User: What chemical problem does this site on the GRAM domain-containing protein from Myxococcota pose?

Reply: It mixes exposed hydrophobic side chains with asparagines, arginines and bare backbone, so a binder must cover greasy patches without stranding polar groups. All structures and binding effects here are computed, not measured.

User: The target sequence is: MGFDAWWVPDVPLDDGEQVALEILANHTVSRWRAVGGKLALTDRRLRFRPNRVDRSLGGEVWSVPLDQIADVGRQPRTWNLFDGGLRTRLRVTTRDGAAHLFVVNRLGRVVDAIAAARGGLPV

The starting minibinder, our first parent sequence, is: HEERFEKLLLEVAKEELSVKREELRKIKPGGGSPDAIEELEEDVFEMYNPLSSVVYNSSKPGEFRALFFDMDALLDILDELEEQ

A model of the two together, with the target as the first chain:
């Protein structure tokens, strides 16, 4: 409740872009850091934006179009407390083979929402 | 100066987590509402979200590590309740 001001860097949407889901997330950027912020799923992309504290510490926006997502799943716990590894994390694999990891609440819901937004695209 | 900020942050977070633990104790197995469980998860995660970078830069990493383990344990319980 008292931390809501930490989440309010608005990023403009494209014309006609619709937000399906917006949630708190921590984006793993190294084995020593998970950047806090929000993950937004739209009808066009999955986008992460850091909170104000993390942005001042060098946290960056991350964005991927939905058609560049090769897979969405779960990353098992690694028990590394620094990078978000105490939690089972969201894993987004992009078509270039890179894995992008996020700590989120309600992981199953998030996986399902991303899969639905991809529309069951053919291979 | 930074030490005073970190100490205050630790004290506030520990107290808030204690409050959330007591709220969880009042939820009976199978009797808790989905809204109450979701609210507790969001409250704990709102604390978790900015603290991950504080641990990275902290002069007192051991105390923040203990706090993270406590938050993780509470989130685990809440996740299990949601799955039931």
């Amino acid at each position: 409740m008292g931390f809501d001001a930490w989440w309010v860097p608005d990023v403009p949407l494209d014309d006609g872009e619709q937000v399906a889901l917006e949630i708190l997330a921590n984006h793993t950027v190294s084995r020593w850091r998970a950047v806090g912020g929000k993950l937004a799923l739209t009808d066009r992309r999955l986008r992460f934006r850091p909170n104000r504290v993390d942005r001042s510490l060098g946290g960056e926006v991350w964005s991927v179009p939905l058609d560049q997502i090769a897979d969405v799943g779960r990353q098992p716990r690694t028990w590394n407390l620094f990078d978000g590894g105490l939690r089972t994390r969201l894993r987004v694999t992009t078509r270039d083979g890179a894995a992008h990891l996020f700590v989120v609440n309600r992981l199953g819901r998030v996986v399902d929402a991303i899969a639905a937004a991809r529309g069951g695209l053919p291979v | 100066h930074e030490e005073r900020f970190e100490k205050l942050l630790l004290e506030v977070a520990k107290e808030e987590l204690s409050v959330k633990r007591e709220e969880l104790r009042k939820i009976k197995p199978g009797g808790g509402s989905p809204d109450a469980i979701e609210e507790l998860e969001e409250d704990v995660f709102e604390m978790y979200n900015p603290l991950s970078s504080v641990v990275y830069n902290s002069s007192k990493p051991g105390e923040f590590r203990a706090l993270f383990f406590d938050m993780d344990a509470l989130l685990d319980i809440l996740d299990e309740l949601e799955e039931q």

Should I avoid a variant with tyrosine in place of the binder's Glu41, glutamate for Tyr48, isoleucine for Asn49 and lysine for Ser53?

Reply: In that order, the originals touch target Asn105; Asn26 and Val103; Asn26, Asn51 and nearby backbone; and Asp54. Yes, predicted binding drops sharply, with no reliable pose. Isoleucine cannot reproduce Asn49's side-chain hydrogen bonds, which may contribute.

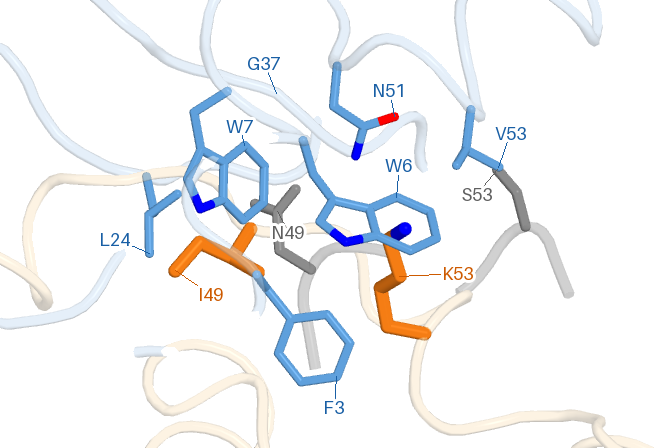
Ile49 and Lys53 overlaid on the parent's pose near target Trp7, Leu24 and Asn51, with old side chains gray, new ones orange and target residues blue. In every panel, a dashed line is a polar contact in that particular model; the discussion ignores those that don't recur across predictions.

User: Does threonine in place of Glu42, with glutamate for Tyr48, serine for Asn49 and valine for Asp72, weaken binding?

Reply: Glu42 grazes target Asn105, Tyr48 and Asn49 meet target Asn26, and Asp72 pairs with target Arg77 and Arg87. Yes, it is predicted to, severely. No convincing complex forms, perhaps because several anchors go at once.

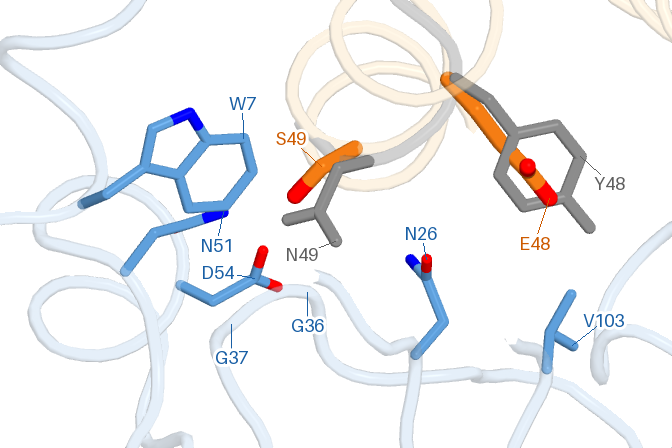
Ser49 and Glu48 overlaid on the parent's pose near target Asn26, Asn51 and Val103.

User: Any binding penalty from glutamine in place of Val54 and Ile77, tyrosine for Leu75 and methionine for Glu82?

Reply: The first two lack steady contacts, Leu75 rests on target Arg87, and Glu82 pairs with target Arg106. None; it's a predicted bonus, and this becomes the parent sequence. Tyr75 stays on Arg87 and Gln54 brushes target Val53 and Leu57, but salt bridges to Arg106 and Arg87 are lost, so the contacts don't explain the gain.

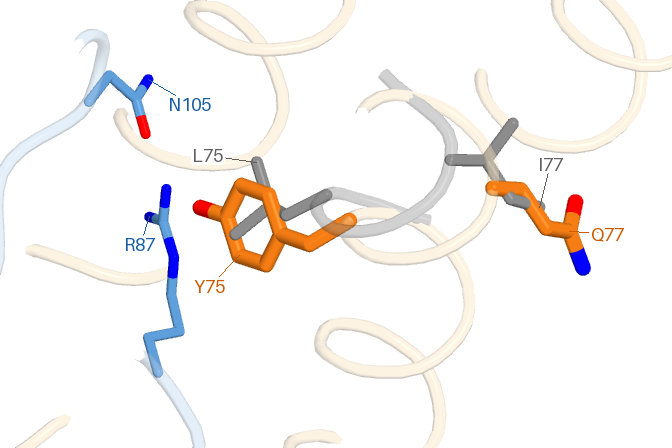
Tyr75 and Gln77, with target Arg87 and Asn105.

User: So if I introduce histidine in place of Asn49, asparagine for Ser52 and serine for Asp72, does binding go down?

Reply: Asn49 and Ser52 hydrogen-bond to target Asn26 and backbone, while Asp72 pairs with target Arg77. Yes, it drops in the prediction. His49 keeps several hydrogen bonds, but Asn52 misses the backbone of target Ala34 and Ser72 gives up the salt bridge. Either loss might matter.

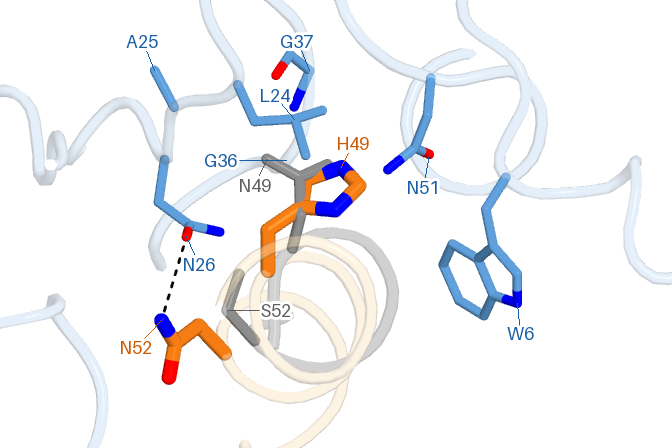
His49 and Asn52 near target Leu24, Asn26 and Gly37.

User: Should aspartate in place of Glu38, phenylalanine for Asn49, isoleucine for Pro50 and leucine for Met82 be avoided?

Reply: Glu38 pairs with target Arg106, Asn49 bonds around target Asn26, Pro50 skims target Val53, and Met82 has no steady partner. Yes, modelled binding collapses, leaving no trustworthy pose. Phenylalanine may suit the polar surroundings of position 49 poorly.

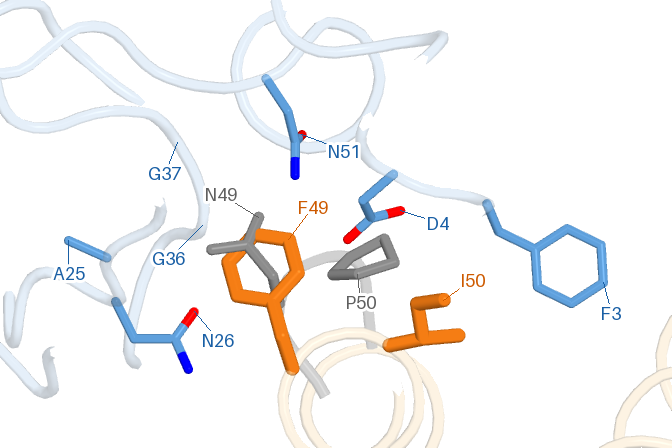
Phe49 and Ile50 near target Phe3, Asn26 and Asn51.

User: Does tyrosine in place of Phe5, with methionine for Glu41, leucine for Phe45 and glutamate for Asp72, weaken binding?

Reply: Phe5 has no steady contact. On the target, Glu41 meets Asn105, Phe45 covers Leu24, Val103 and Val104, and Asp72 pairs with Arg77. Yes, greatly: no dependable complex is predicted. Leucine may underfill the ring's patch.

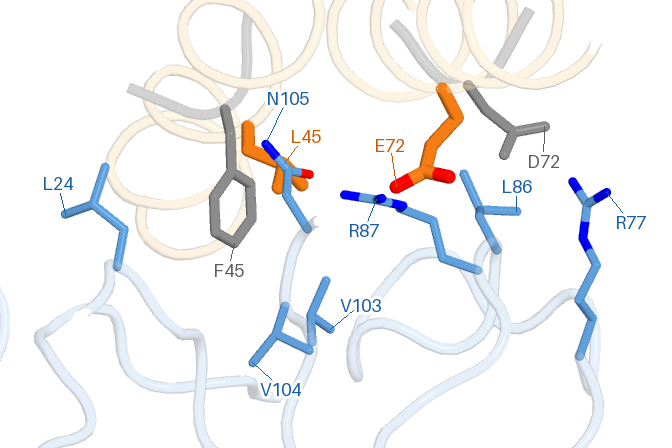
Leu45 and Glu72 overlaid on the parent's pose near target Leu24, Val103 and Arg77.

User: Any penalty from histidine in place of Asn49, methionine for Pro50 and serine for Asp72?

Reply: Asn49 bonds around target Asn26, Pro50 only skims the surface, and Asp72 pairs with target Arg77. None; predicted binding improves, and all three carry forward. The pose shifts: Met50 lies against target Phe3 and Trp7, His49 bonds to Asn26, and binder Phe5 reaches target Trp7 and Val53. His49 and Ser72 also appear in the weaker Asn52 variant, so adding Met50, keeping Ser52 or both probably make the difference.

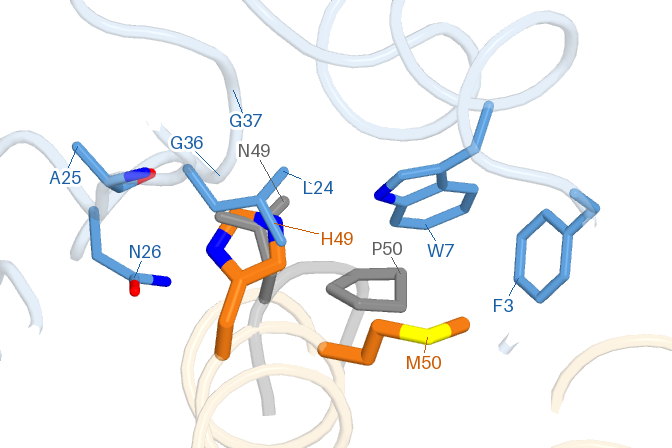
His49 and Met50 near target Phe3, Trp7 and Asn26.

User: If I introduce glutamine in place of Glu42, isoleucine for Val55 and histidine for Asn57, does binding go down?

Reply: The originals meet target Asn105, the Leu81 and Phe82 pair, and, faintly, Leu57. Yes, computed binding falls. The replacements keep those partners, but binder Phe5 leaves target Trp7 and Val53, a possible cause.

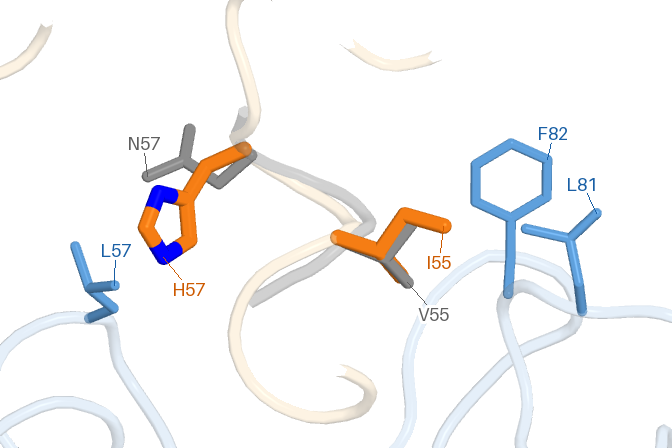
Ile55 and His57 near target Leu57, Leu81 and Phe82.

User: Should I avoid tyrosine in place of Phe5, leucine for Tyr56, lysine for Arg65 and glutamine for Asp79?

Reply: The originals engage target Trp7 and Val53; Arg33; Leu81 and Phe82; and Arg87. Yes, expected binding drops steeply. Leu56 moves to target Trp32 and Phe82, Tyr5 loses Trp7, Lys65 keeps only Leu81, and Gln79 trades a salt bridge for a hydrogen bond. These losses plausibly add up.

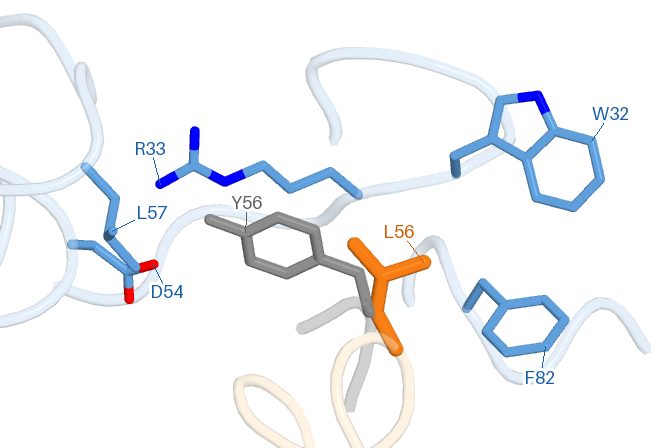
Leu56 near target Trp32, Arg33 and Phe82.

User: Does leucine in place of Glu41, with phenylalanine for Met47, isoleucine for Val55 and asparagine for Arg65, weaken binding?

Reply: Glu41 touches target Asn105, Met47 has no steady partner, and Val55 and Arg65 cover target Leu81 and Phe82. Yes, heavily, with no credible pose predicted. Asparagine may be too short to replace arginine's packing.

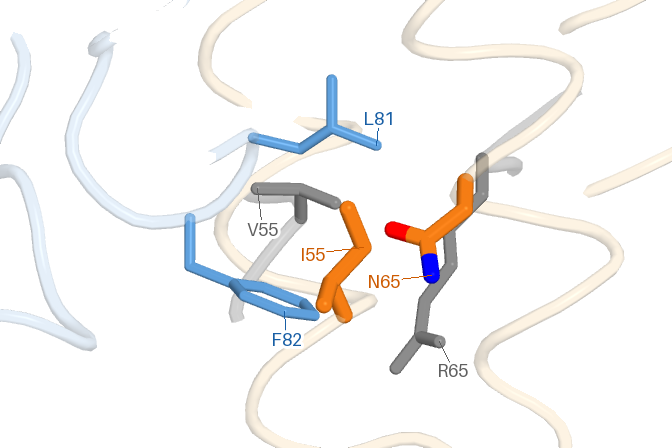
Ile55 and Asn65 near target Leu81 and Phe82.

User: Any penalty from arginine in place of Phe5, leucine for Glu41, methionine for Phe45 and tryptophan for Phe69?

Reply: Glu41 touches target Asn105, and the three rings sit on target Trp7, the Leu24 patch, and Leu81 with Leu86. Yes, a large predicted penalty, and the pose is uncertain. Reshaping three hydrophobic contacts together may spoil the fit.

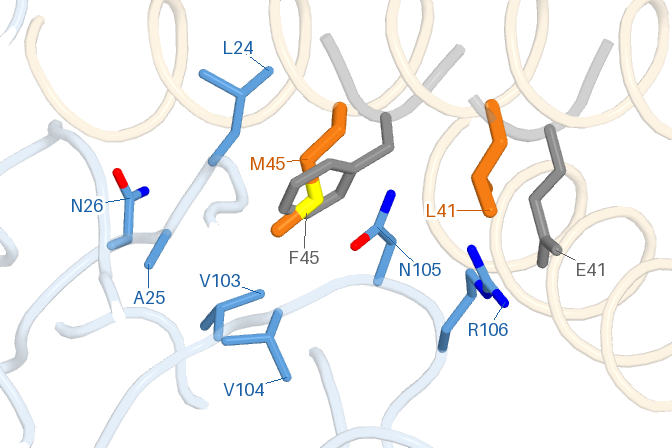
Met45 and Leu41 near target Leu24, Val103 and Asn105.

User: So with tyrosine in place of Ser53 and Phe68, arginine for Phe69 and phenylalanine for Tyr75, does binding go down?

Reply: Ser53 lightly touches target Trp7 and Asn51, both phenylalanines cover target Leu81 and Leu86, and Tyr75 hydrogen-bonds to target Asn105. Yes, predicted binding plunges, without a settled pose. Crowding at 53 or charge against the leucines could be responsible.

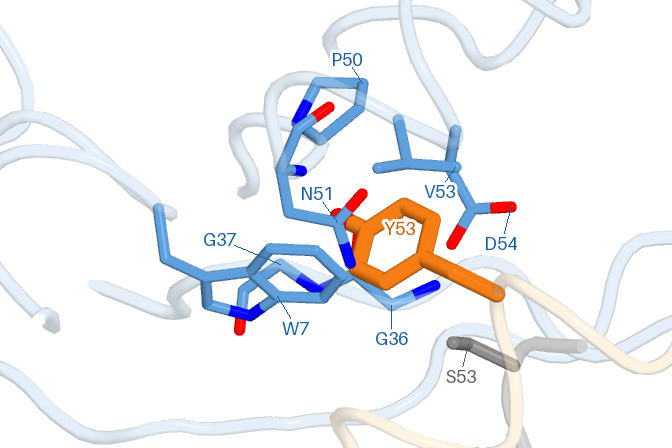
Tyr53 overlaid on the parent's pose near target Trp7, Asn51 and Asp54.

User: Should lysine in place of Glu41, isoleucine for Val55, histidine for Asn57 and leucine for Phe68 be avoided?

Reply: The originals touch target Asn105; Leu81 and Phe82; Leu57, faintly; and Leu81 and Leu86. No, they boost predicted binding, giving a new parent sequence. His57 hydrogen-bonds to target Asp54, Ile55 holds Phe82, and binder Tyr48 gains Leu86, while Lys41 and Leu68 make only glancing contact. Ile55 and His57 fare worse alongside Gln42, so their value seems to depend on context.

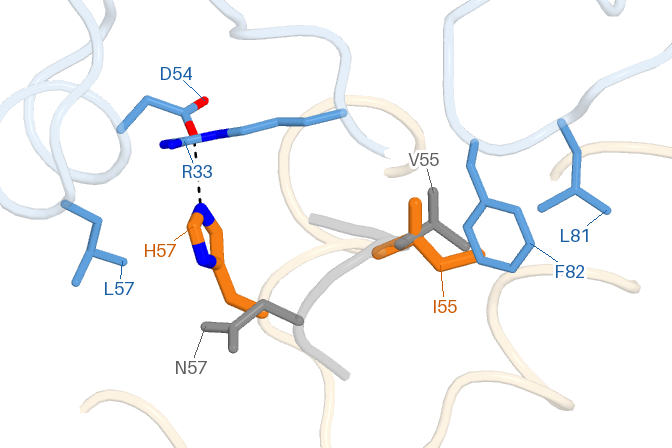
Ile55 and His57 near target Asp54, Leu57 and Phe82.

User: Does histidine in place of Lys41, with tyrosine for Ser52, valine for Ser53 and methionine for Tyr56, weaken binding?

Reply: Lys41 brushes target Asn105, both serines skim target Asn26 and Ala34, and Tyr56 lies on target Trp32 and Arg33. Yes, drastically in the model, which yields no clear pose. The serine positions may lack room for larger groups.

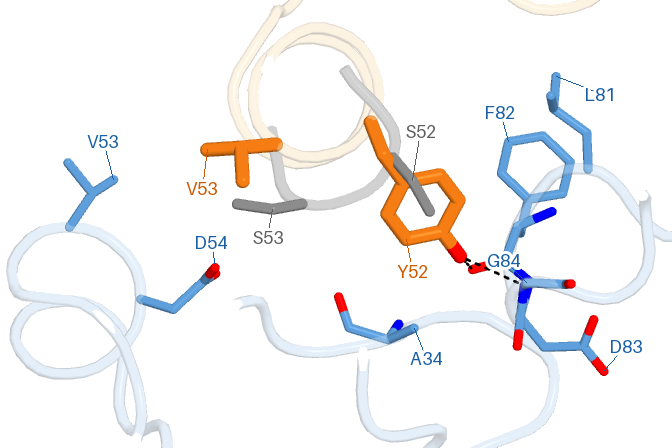
Tyr52 and Val53 near target Ala34, Asp54 and Phe82.

User: Any penalty from isoleucine in place of Phe5, glutamine for Glu46 and Ile55, and tyrosine for Phe69?

Reply: The originals rest on target Trp7, Leu24, Phe82, and Leu81 with Leu86. Yes, a heavy one is predicted. Gln55 bonds to Leu81's backbone, but Ile5 loses Trp7, Tyr69 keeps only Leu86, and binder His49 loses hydrogen bonds to target Trp7 and Asn26. The new polar contacts apparently cannot compensate.

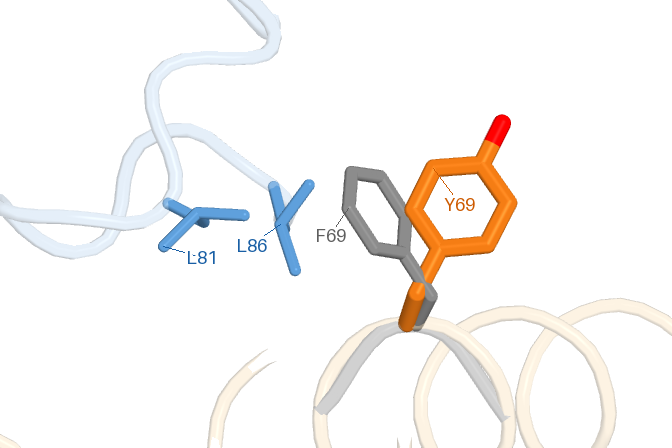
Tyr69 near target Leu81 and Leu86.

User: If I introduce lysine in place of Glu38 and Arg65, alanine for Phe45 and proline for Asp79, does binding go down?

Reply: The originals meet target Arg106, Leu81, the Leu24 patch and, lightly, Arg87. Yes, computed binding falls far, with no reliable complex. Lys38 could repel Arg106, alanine could leave the patch bare, and proline could distort the helix.

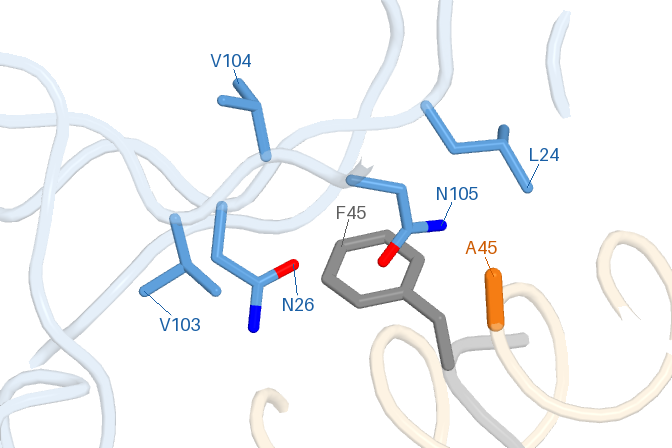
Ala45 near target Leu24, Val103 and Val104.

User: Which design comes out best, and what does this target want?

Reply: The variant adding Lys41, Ile55, His57 and Leu68 has a confidently modelled interface and is predicted to bind far better than the start: HEERFEKLLLEVAKEELSVKREELRKIKPGGGSPDAIEELKEDVFEMYHMLSSQIYHSSKPGEFRALLFDMSALYDQLDELMEQ

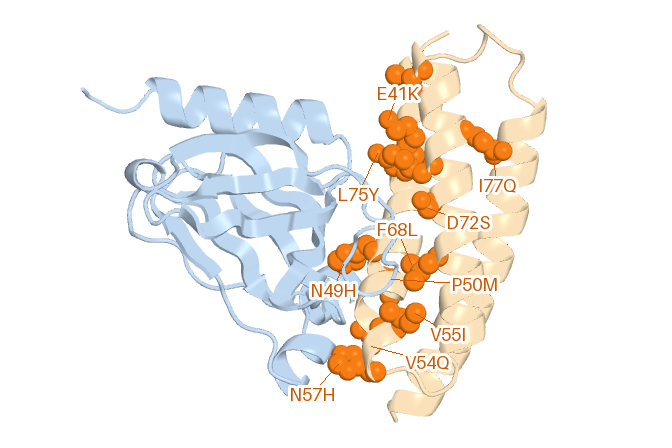
The final complex, with the target pale blue, the binder pale orange and side chains differing from the start as orange spheres.

The predictions favor hydrophobic cover from the binder's second and third helices: Phe45 on target Leu24, Val103 and Val104, Met50 on Phe3 and Trp7, Ile55 on Phe82, and Phe69 on Leu81 and Leu86. Binder Phe5, Tyr48, Tyr56 and Tyr75 add aromatic packing.

They also favor a hydrogen-bonding side chain at binder position 49, here histidine facing target Asn26, and small serines at 52 and 53. Binder His57 bonds to target Asp54, while the acidic Glu38 and Asp76 pair with the target's arginines.

They disfavor replacing Phe45 or Phe69, enlarging those serines, or making position 49 purely hydrophobic. Because every variant combines mutations, these preferences remain inferences.